# Substitutions at the interface between an antibody Fv and a bacterial DOPA 4,5-dioxygenase

The target, a bacterial DOPA 4,5-dioxygenase, has the sequence: MEKDIIKITGFHAHVYFDPMSREAATRIREGLDTKFDVRLGRWHDQPVGPHPKAMYQVAFLPNQFDKVVPWLMLNREGLVILVHPETGNDVADHTDNSLWLGEKLELNIDFLRR

The starting antibody Fv has the sequences: VH: EVQLQQSGPELVKPGASVKMSCKASGYTFTKYSMHWVKQKPGQGLEWIGYIKPKTGLTKYNEKFKGKATLTSDKSSSTAYMELSSLTSEDSAVYYCARLQEEEYWGQGTLVTVSA VL: DIVMTQSPATLSVTPGDRVSLSCRASQSIIYNLHWYRQKSHESPRLLIKYVSSLESGIPSRFSGSGSGSDFTLSINSVEPEDVGVYYCQNVKGVVDTFGSGTKLEIK

Here is the predicted structure of the unmutated complex.
Amino acid sequence: MEKDIIKITGFHAHVYFDPMSREAATRIREGLDTKFDVRLGRWHDQPVGPHPKAMYQVAFLPNQFDKVVPWLMLNREGLVILVHPETGNDVADHTDNSLWLGEKLELNIDFLRR
Amino acid sequence: EVQLQQSGPELVKPGASVKMSCKASGYTFTKYSMHWVKQKPGQGLEWIGYIKPKTGLTKYNEKFKGKATLTSDKSSSTAYMELSSLTSEDSAVYYCARLQEEEYWGQGTLVTVSA
Amino acid sequence: DIVMTQSPATLSVTPGDRVSLSCRASQSIIYNLHWYRQKSHESPRLLIKYVSSLESGIPSRFSGSGSGSDFTLSINSVEPEDVGVYYCQNVKGVVDTFGSGTKLEIK
């Protein structure tokens, strides 16, 4: 059964890193902020929420998707990136509705269940 | 040390415009967005929008589109907000703030709109 | 936009009391919530970021909890200097929203 994309109110990208790749994450973050209408979240040098390792969040509206995501495909420098919509269903958005660049990480989905 | 120094209080008449400033020091001005927040006397905080100084890109709370205009000057590390067509509803303290990484707030600019 | 509702509007307490302030989001913001305190005639001061992370220099009597759409700020032993208005802030999307505030005062 087809779901209507109008339910998507925005997107998050999560850029994962470790101490060795934090410099690359910094270059990606500066590129995103300079080039696109995105809202940068805080650096998380420790896991937060469902996320299994260090990352930062990037929030953007649907009209940025076709600019941000292709740029990340080409410029992620090998870093793992989760892209997911905001539909009101946190579990589905981090599972069935998610897009992974690079390897898929195991998220703590139980954190998202209320 | 990071500081956001805002311009002094303004007493203005209805229908006029006012432009206030927020001078940043202690960090690379173009690296972070500058946010603006309104607070009417005895009331809560209301997010107005931000400007990205490097590019001039702005984002506004829909309520403030047409009311507030955000600009910045990279050479002086100063962000500006102009409020137009002032009414008594615009009487408030207006804060600039850096809300990313470590958070820093200016001291506020009091705007009083009086007939 | 996500609406942030705080309760109670005013809380009158005695020094030493344990207090809890509620913040409710109109839809899930997961962990994207900050807490601020604003003392009279001062700018807001960040207390807690991302639900439970205490900002540097904030006393350990402050703590935060919650997830999804229901969040709590707790002060385990209120001191006179804690008087002020407490705001929660949604930081999930591209647009921030603040709660209406809870005024904490000493009896």

Every structure and outcome here reflects a computational prediction of the interface, and none comes from an experiment. Numbering is sequential along each chain. Binder residues carry the prefix H: (heavy) or L: (light), while target residues have none.

At the outset, CDR-H2 meets target D33, T34 and D37, and CDR-H3 reaches R29 and R42. CDR-L1 lies against V48 to H51, D90, F111 and L112, while CDR-L2 covers R42 and H44. CDR-L3 spans H12, R39, Q57, A59 to L61, E86 and D90. Each round modifies the best design so far and is judged against it.

## 1. Light-chain position 32

Substituting N to R at position L:32, in CDR-L1, renders the binder far less sticky toward the target in the prediction. The asparagine only brushes Q57, whereas the arginine variant yields no reliable bound structure. A long, charged side chain may not fit here, but there are no new contacts to test that idea. L:N32 stays.

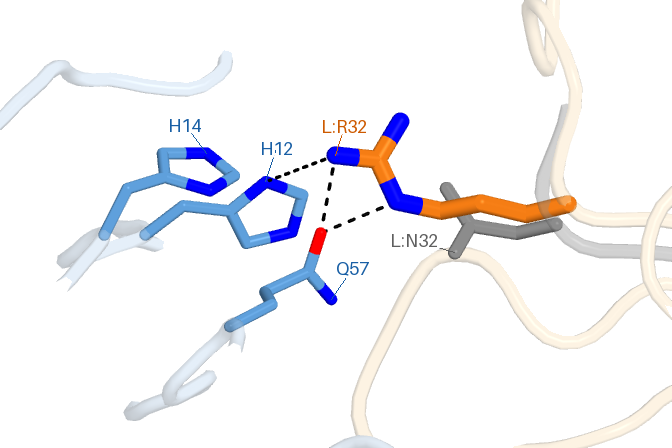
N to R at L:32 near target H12, H14 and Q57, with the old side chain gray, the new one orange and target residues blue. Here and below, any dashes link polar atoms that lie close in one sampled model; some don't hold up in repeat predictions, and the text doesn't count them.

## 2. Light-chain position 95

Changing V to Y at position L:95, in CDR-L3, is predicted to make the binder more potent at binding the target. The valine has no consistent partner, while the tyrosine rests against L61. The larger ring probably reaches nonpolar surface that valine leaves uncovered. L:Y95 is carried forward.

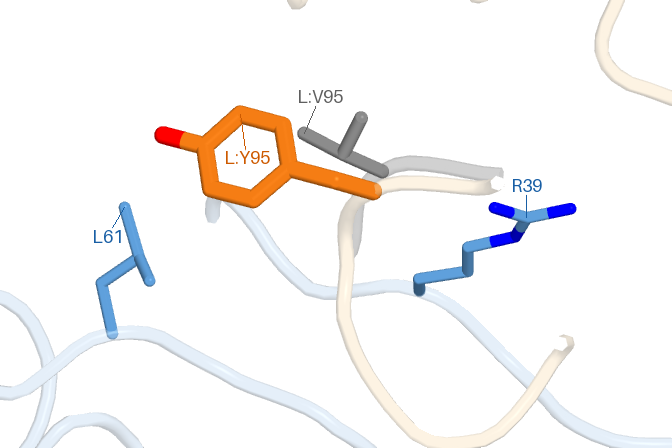
V to Y at L:95, with target R39 and L61.

## 3. Heavy-chain position 100 and light-chain position 53

Together, Q to D at position H:100 (CDR-H3) and S to E at position L:53 (CDR-L2) are computed to enhance affinity. The glutamine only skims R29 and L40, but the aspartate forms a salt bridge with R39. L:53 goes from no stable contact to grazing V48. The new charge pair is a plausible cause, although neither substitution is tested alone. Both join the best design so far.

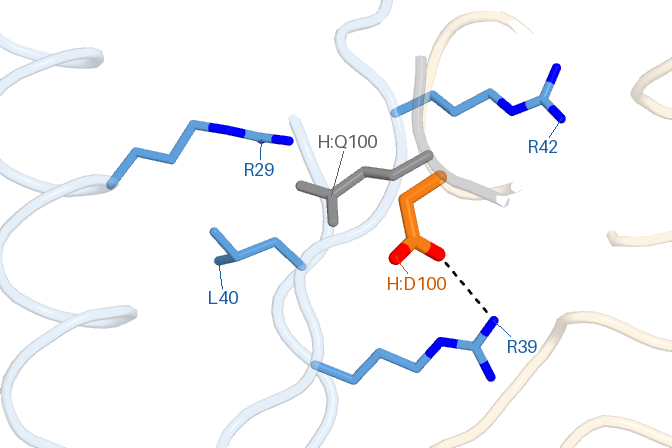
Q to D at H:100, with target R29, R39, L40 and R42.

## 4. Heavy-chain position 52

Carrying K to R at position H:52, in CDR-H2, the binder is expected to attach much less firmly. The lysine packs against D33, pairs with its charge and hydrogen-bonds to the backbone of D33 and V38. Arginine preserves only the salt bridge, and a new one between L:K92 and E86 does not compensate. Lysine's compact ammonium group apparently fits among the backbone carbonyls in a way that a flat guanidinium cannot. H:K52 is retained.

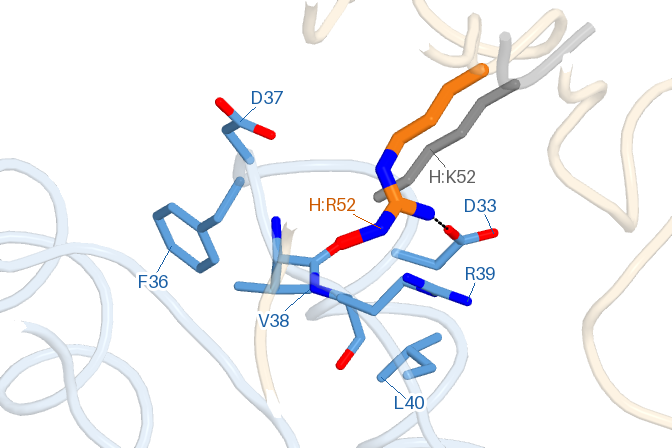
K to R at H:52, with target D33 and F36 to L40.

## 5. Heavy-chain position 59 and light-chain position 28

Introducing K to R at position H:59 (CDR-H2) with S to A at position L:28 (CDR-L1) lowers predicted affinity. Arginine keeps the salt bridge to D37 and adds packing against L61, while L:Y95 loses its own L61 contact. Alanine, lacking a hydroxyl, gives up the serine's hydrogen bond to D90. L:Y31 also leaves F111, though L:K92 gains a bridge to E86. Either substitution could be responsible, and neither is kept.

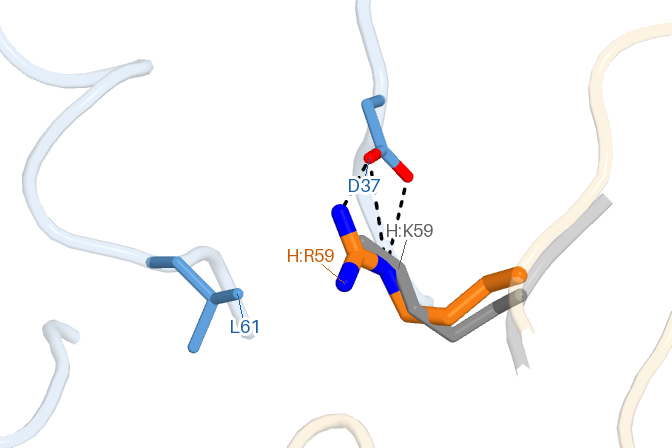
K to R at H:59, with target D37 and L61.

## 6. Light-chain position 95

Following the reversion of Y to V at position L:95, the modelled complex shows impaired binding. Packing against L61 disappears, leaving a marginal contact with R39, and the bridge from H:D100 to R39 is lost too. This agrees with round 2 and suggests that the ring may also steady nearby contacts. The tyrosine remains.

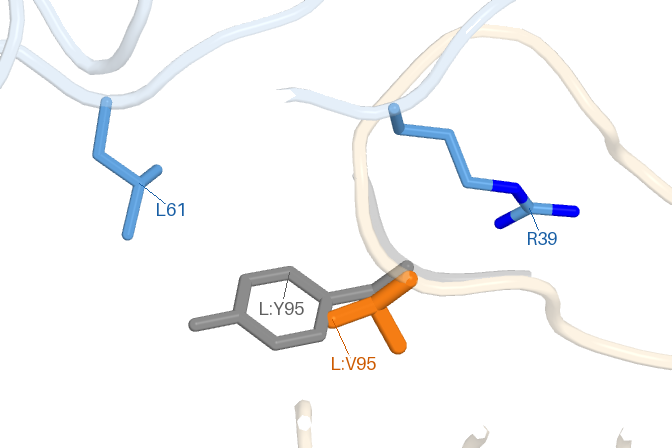
Y to V at L:95, with target R39 and L61.

## 7. Light-chain positions 50 and 91

Pairing Y to W at position L:50 (CDR-L2) with V to S at position L:91 (CDR-L3) leaves the binder far less sticky in the model. Tryptophan keeps the packing against R42 and H44 and adds V48. The serine, like the valine, makes only glancing contacts. Elsewhere, H:E101 gains W43 and L:H34 hydrogen-bonds to R42, but the CDR-H3 salt bridges to R29 and R39 break, and L:Y31 loses G49. The rearrangement may be costlier than the added packing is helpful. The pair is discarded.

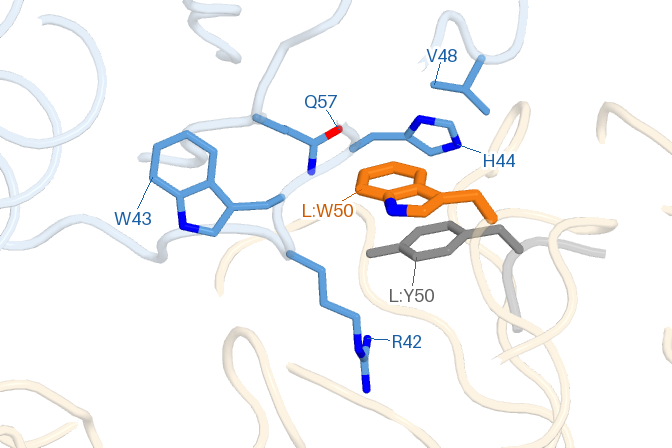
Y to W at L:50, with target R42, W43, H44, V48 and Q57.

## 8. Light-chain positions 30 and 96

Combining I to P at position L:30 (CDR-L1) with D to R at position L:96 (CDR-L3) renders the binder much less potent in predicted binding. Beforehand, the isoleucine lies against D90, F111 and L112, and the aspartate pairs with R39. Afterward, no trustworthy complex emerges. Proline could distort the loop and arginine could repel R39, but their effects cannot be separated. Both original residues stay.

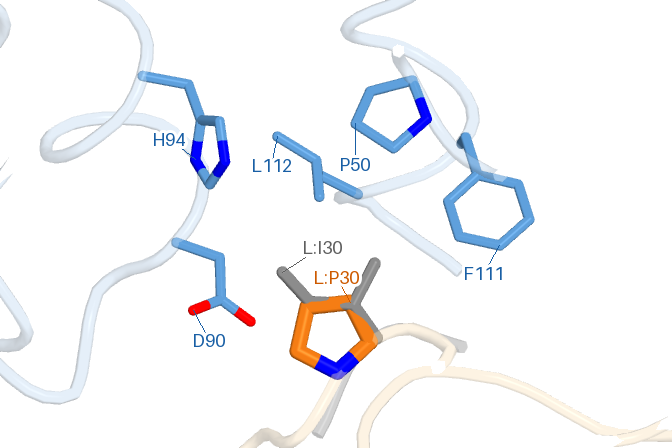
I to P at L:30, with target P50, D90, H94, F111 and L112.

## 9. Light-chain position 30

On its own, I to K at position L:30 is an affinity-reducing change in the model. Lysine still packs against D90 and L112, adds H94 and bridges to E86, but loses F111. L:K92 meanwhile switches its salt bridge from D90 to E86 and stops packing against H12. A branched hydrophobic side chain seems to suit this patch better than another positive charge. L:I30 is kept.

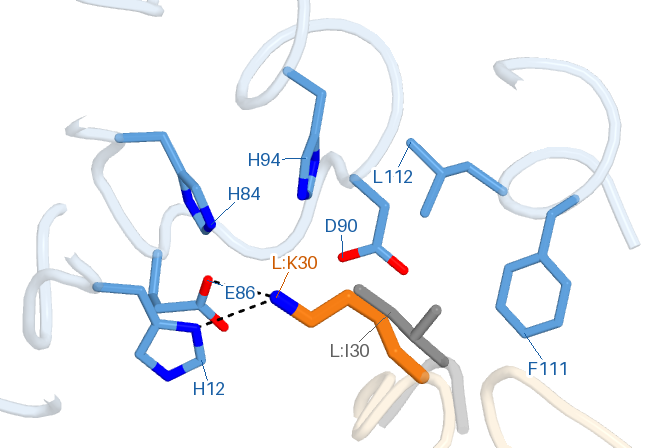
I to K at L:30, with target H12, E86, D90, H94, F111 and L112.

## 10. Light-chain position 28

With S to E at position L:28, the binder is predicted to attach less firmly. A hydrogen bond to D90 gives way to a carboxylate close to that acidic residue, and framework L:S67 loses contact with F111. Repulsion may add to the cost of the missing bond, which the alanine of round 5 also lacks. The serine stays.

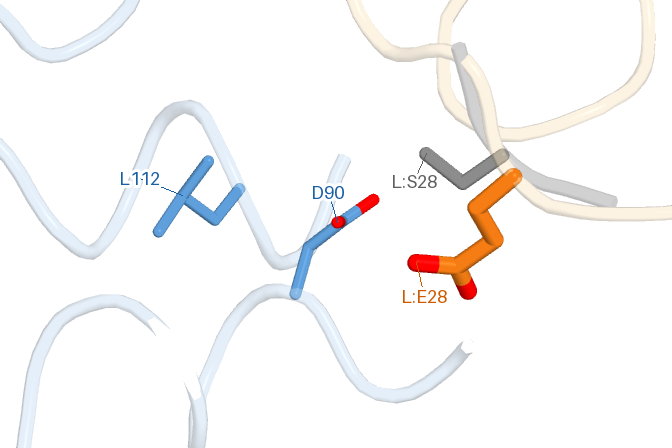
S to E at L:28, with target D90 and L112.

## 11. Light-chain positions 31 and 94

Introducing Y to W at position L:31 (CDR-L1) and V to T at position L:94 (CDR-L3) sharply lowers computed affinity. Tryptophan retains the packing on V48 to H51 and F111 and adds M55, but forfeits the hydrogen bond to H51. Threonine keeps A59 and F60 and packs against R39, yet loses L61 and the valine's backbone hydrogen bond to R39. L:Y95 also leaves L61, while L:K92 gains a bridge to E86. The lost bonds and the more polar residue on a nonpolar patch may each contribute. Neither substitution is adopted.

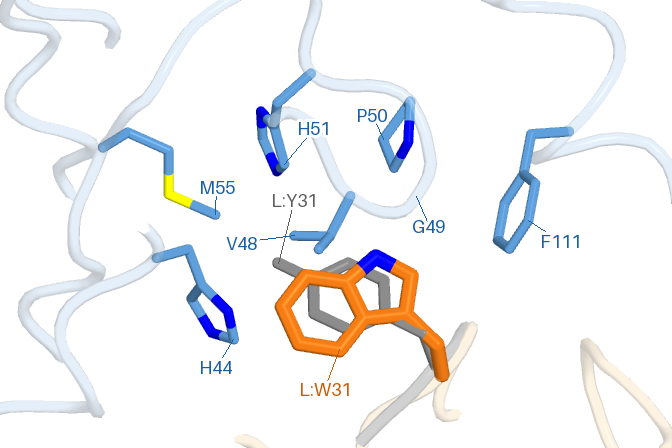
Y to W at L:31, with target H44, V48 to H51, M55 and F111.

## 12. Heavy-chain position 100 and light-chain position 95

After two reversions, D to Q at position H:100 and Y to V at position L:95, the complex shows weaker predicted binding. The R39 salt bridge and L61 packing both vanish, although H:E103 now packs against R42. Because the valine is unfavorable alone, this round does not establish the aspartate's value. The best design so far is unchanged.

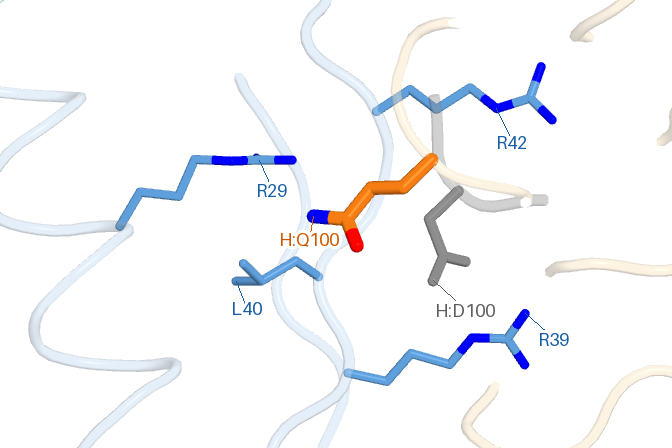
D to Q at H:100, with target R29, R39, L40 and R42.

## 13. Light-chain position 92

Substituting K to H at position L:92, in CDR-L3, is predicted to make the binder stickier toward the target. Both residues pack against H12 and make backbone hydrogen bonds to H12 and Q57. Histidine trades the D90 salt bridge for packing and a hydrogen bond with E86. L:N32 now hydrogen-bonds to Q57 and L:V94 packs against R39, although H:D100 loses its bridge. The shorter, more rigid side chain may seat the loop better. L:H92 is carried forward.

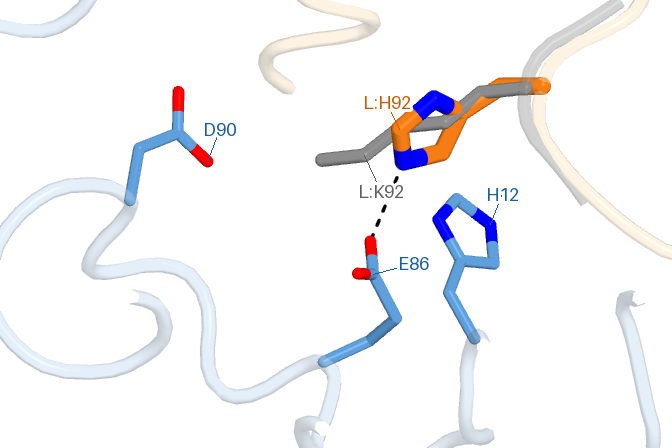
K to H at L:92, with target H12, E86 and D90.

## 14. Heavy-chain position 50 and light-chain position 96

Combining Y to A at position H:50 (CDR-H2) with D to T at position L:96 makes the binder far less potent in modelled binding. Alanine abandons the tyrosine's packing against R39, and threonine offers that arginine only a hydrogen bond in place of a salt bridge. H:D100 and L:V91 pick up R39, but light-chain contacts with G49, Q57 and F111 are lost. Weakening two partners of one arginine probably unsettles the interface, though their shares are unknown. The pair is dropped.

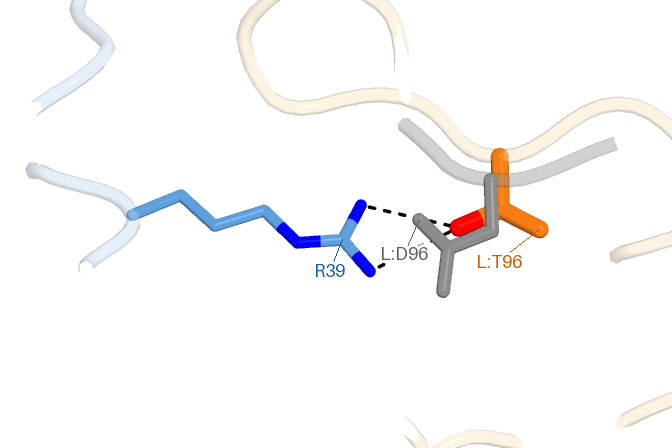
D to T at L:96, with target R39.

## 15. Heavy-chain position 103 and light-chain position 92

Together, E to D at position H:103 (CDR-H3) and H to K at position L:92 are predicted to reduce affinity. The aspartate bridges to R42, where the glutamate has no lasting contact. Lysine regains D90 but surrenders E86, and the bond from L:N32 to Q57 disappears. Round 13 points to the lysine as the likely cause, leaving the aspartate's own effect unresolved. Neither is kept.

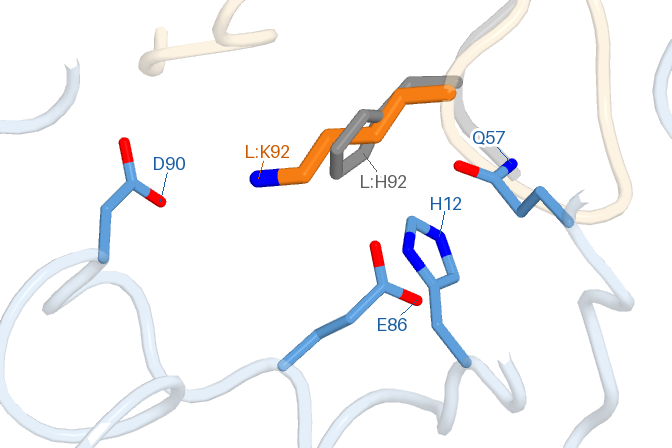
H to K at L:92, with target H12, Q57, E86 and D90.

## The resulting design and what the target favors

The best design overall comes from round 13: VH: EVQLQQSGPELVKPGASVKMSCKASGYTFTKYSMHWVKQKPGQGLEWIGYIKPKTGLTKYNEKFKGKATLTSDKSSSTAYMELSSLTSEDSAVYYCARLDEEEYWGQGTLVTVSA VL: DIVMTQSPATLSVTPGDRVSLSCRASQSIIYNLHWYRQKSHESPRLLIKYVSELESGIPSRFSGSGSGSDFTLSINSVEPEDVGVYYCQNVHGVYDTFGSGTKLEIK

It differs from the start at H:D100, L:E53, L:H92 and L:Y95. Its interface is modelled with confidence, and its predicted binding is far better than that of the starting Fv.

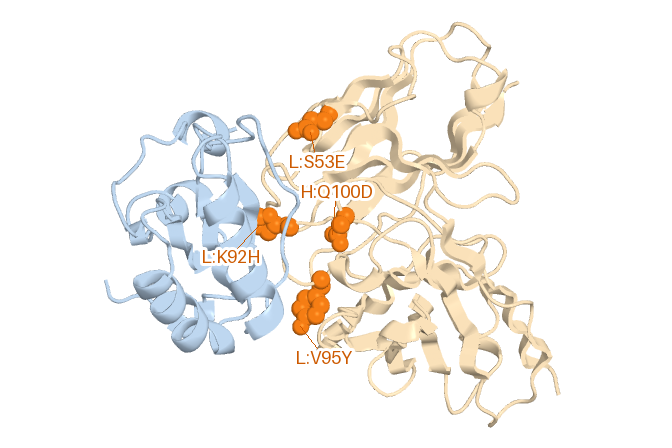
The final complex, with the target pale blue, the binder pale orange and side chains that differ from the start as orange spheres.

In CDR-L3, the predictions favor histidine at L:92 against H12 and E86, and tyrosine at L:95 against L61. In CDR-H2, they favor lysine at H:52 for both the charge of D33 and the nearby backbone. In CDR-L1, they prefer a small hydroxyl-bearing residue at L:28 beside D90, a hydrophobe at L:30 against F111 and L112, and asparagine over arginine at L:32.

Evidence from paired substitutions is less direct. It supports keeping H:Y50 and an acidic L:96 around R39, H:K59 opposite D37, a nonpolar L:94 against A59 to L61, and tyrosines at L:31 and L:50. H:D100 and L:E53 help as a pair, but neither holds a firm contact in the final model.

The predictions argue against an acid at L:28, lysine at L:30 and arginine at L:32 or H:52. They also counsel caution with proline at L:30, a positive charge at L:96 and tryptophan in place of the contacting tyrosines. On this surface, extra bulk or another salt bridge tends not to be favored when it costs well-placed hydrogen bonds and nonpolar packing.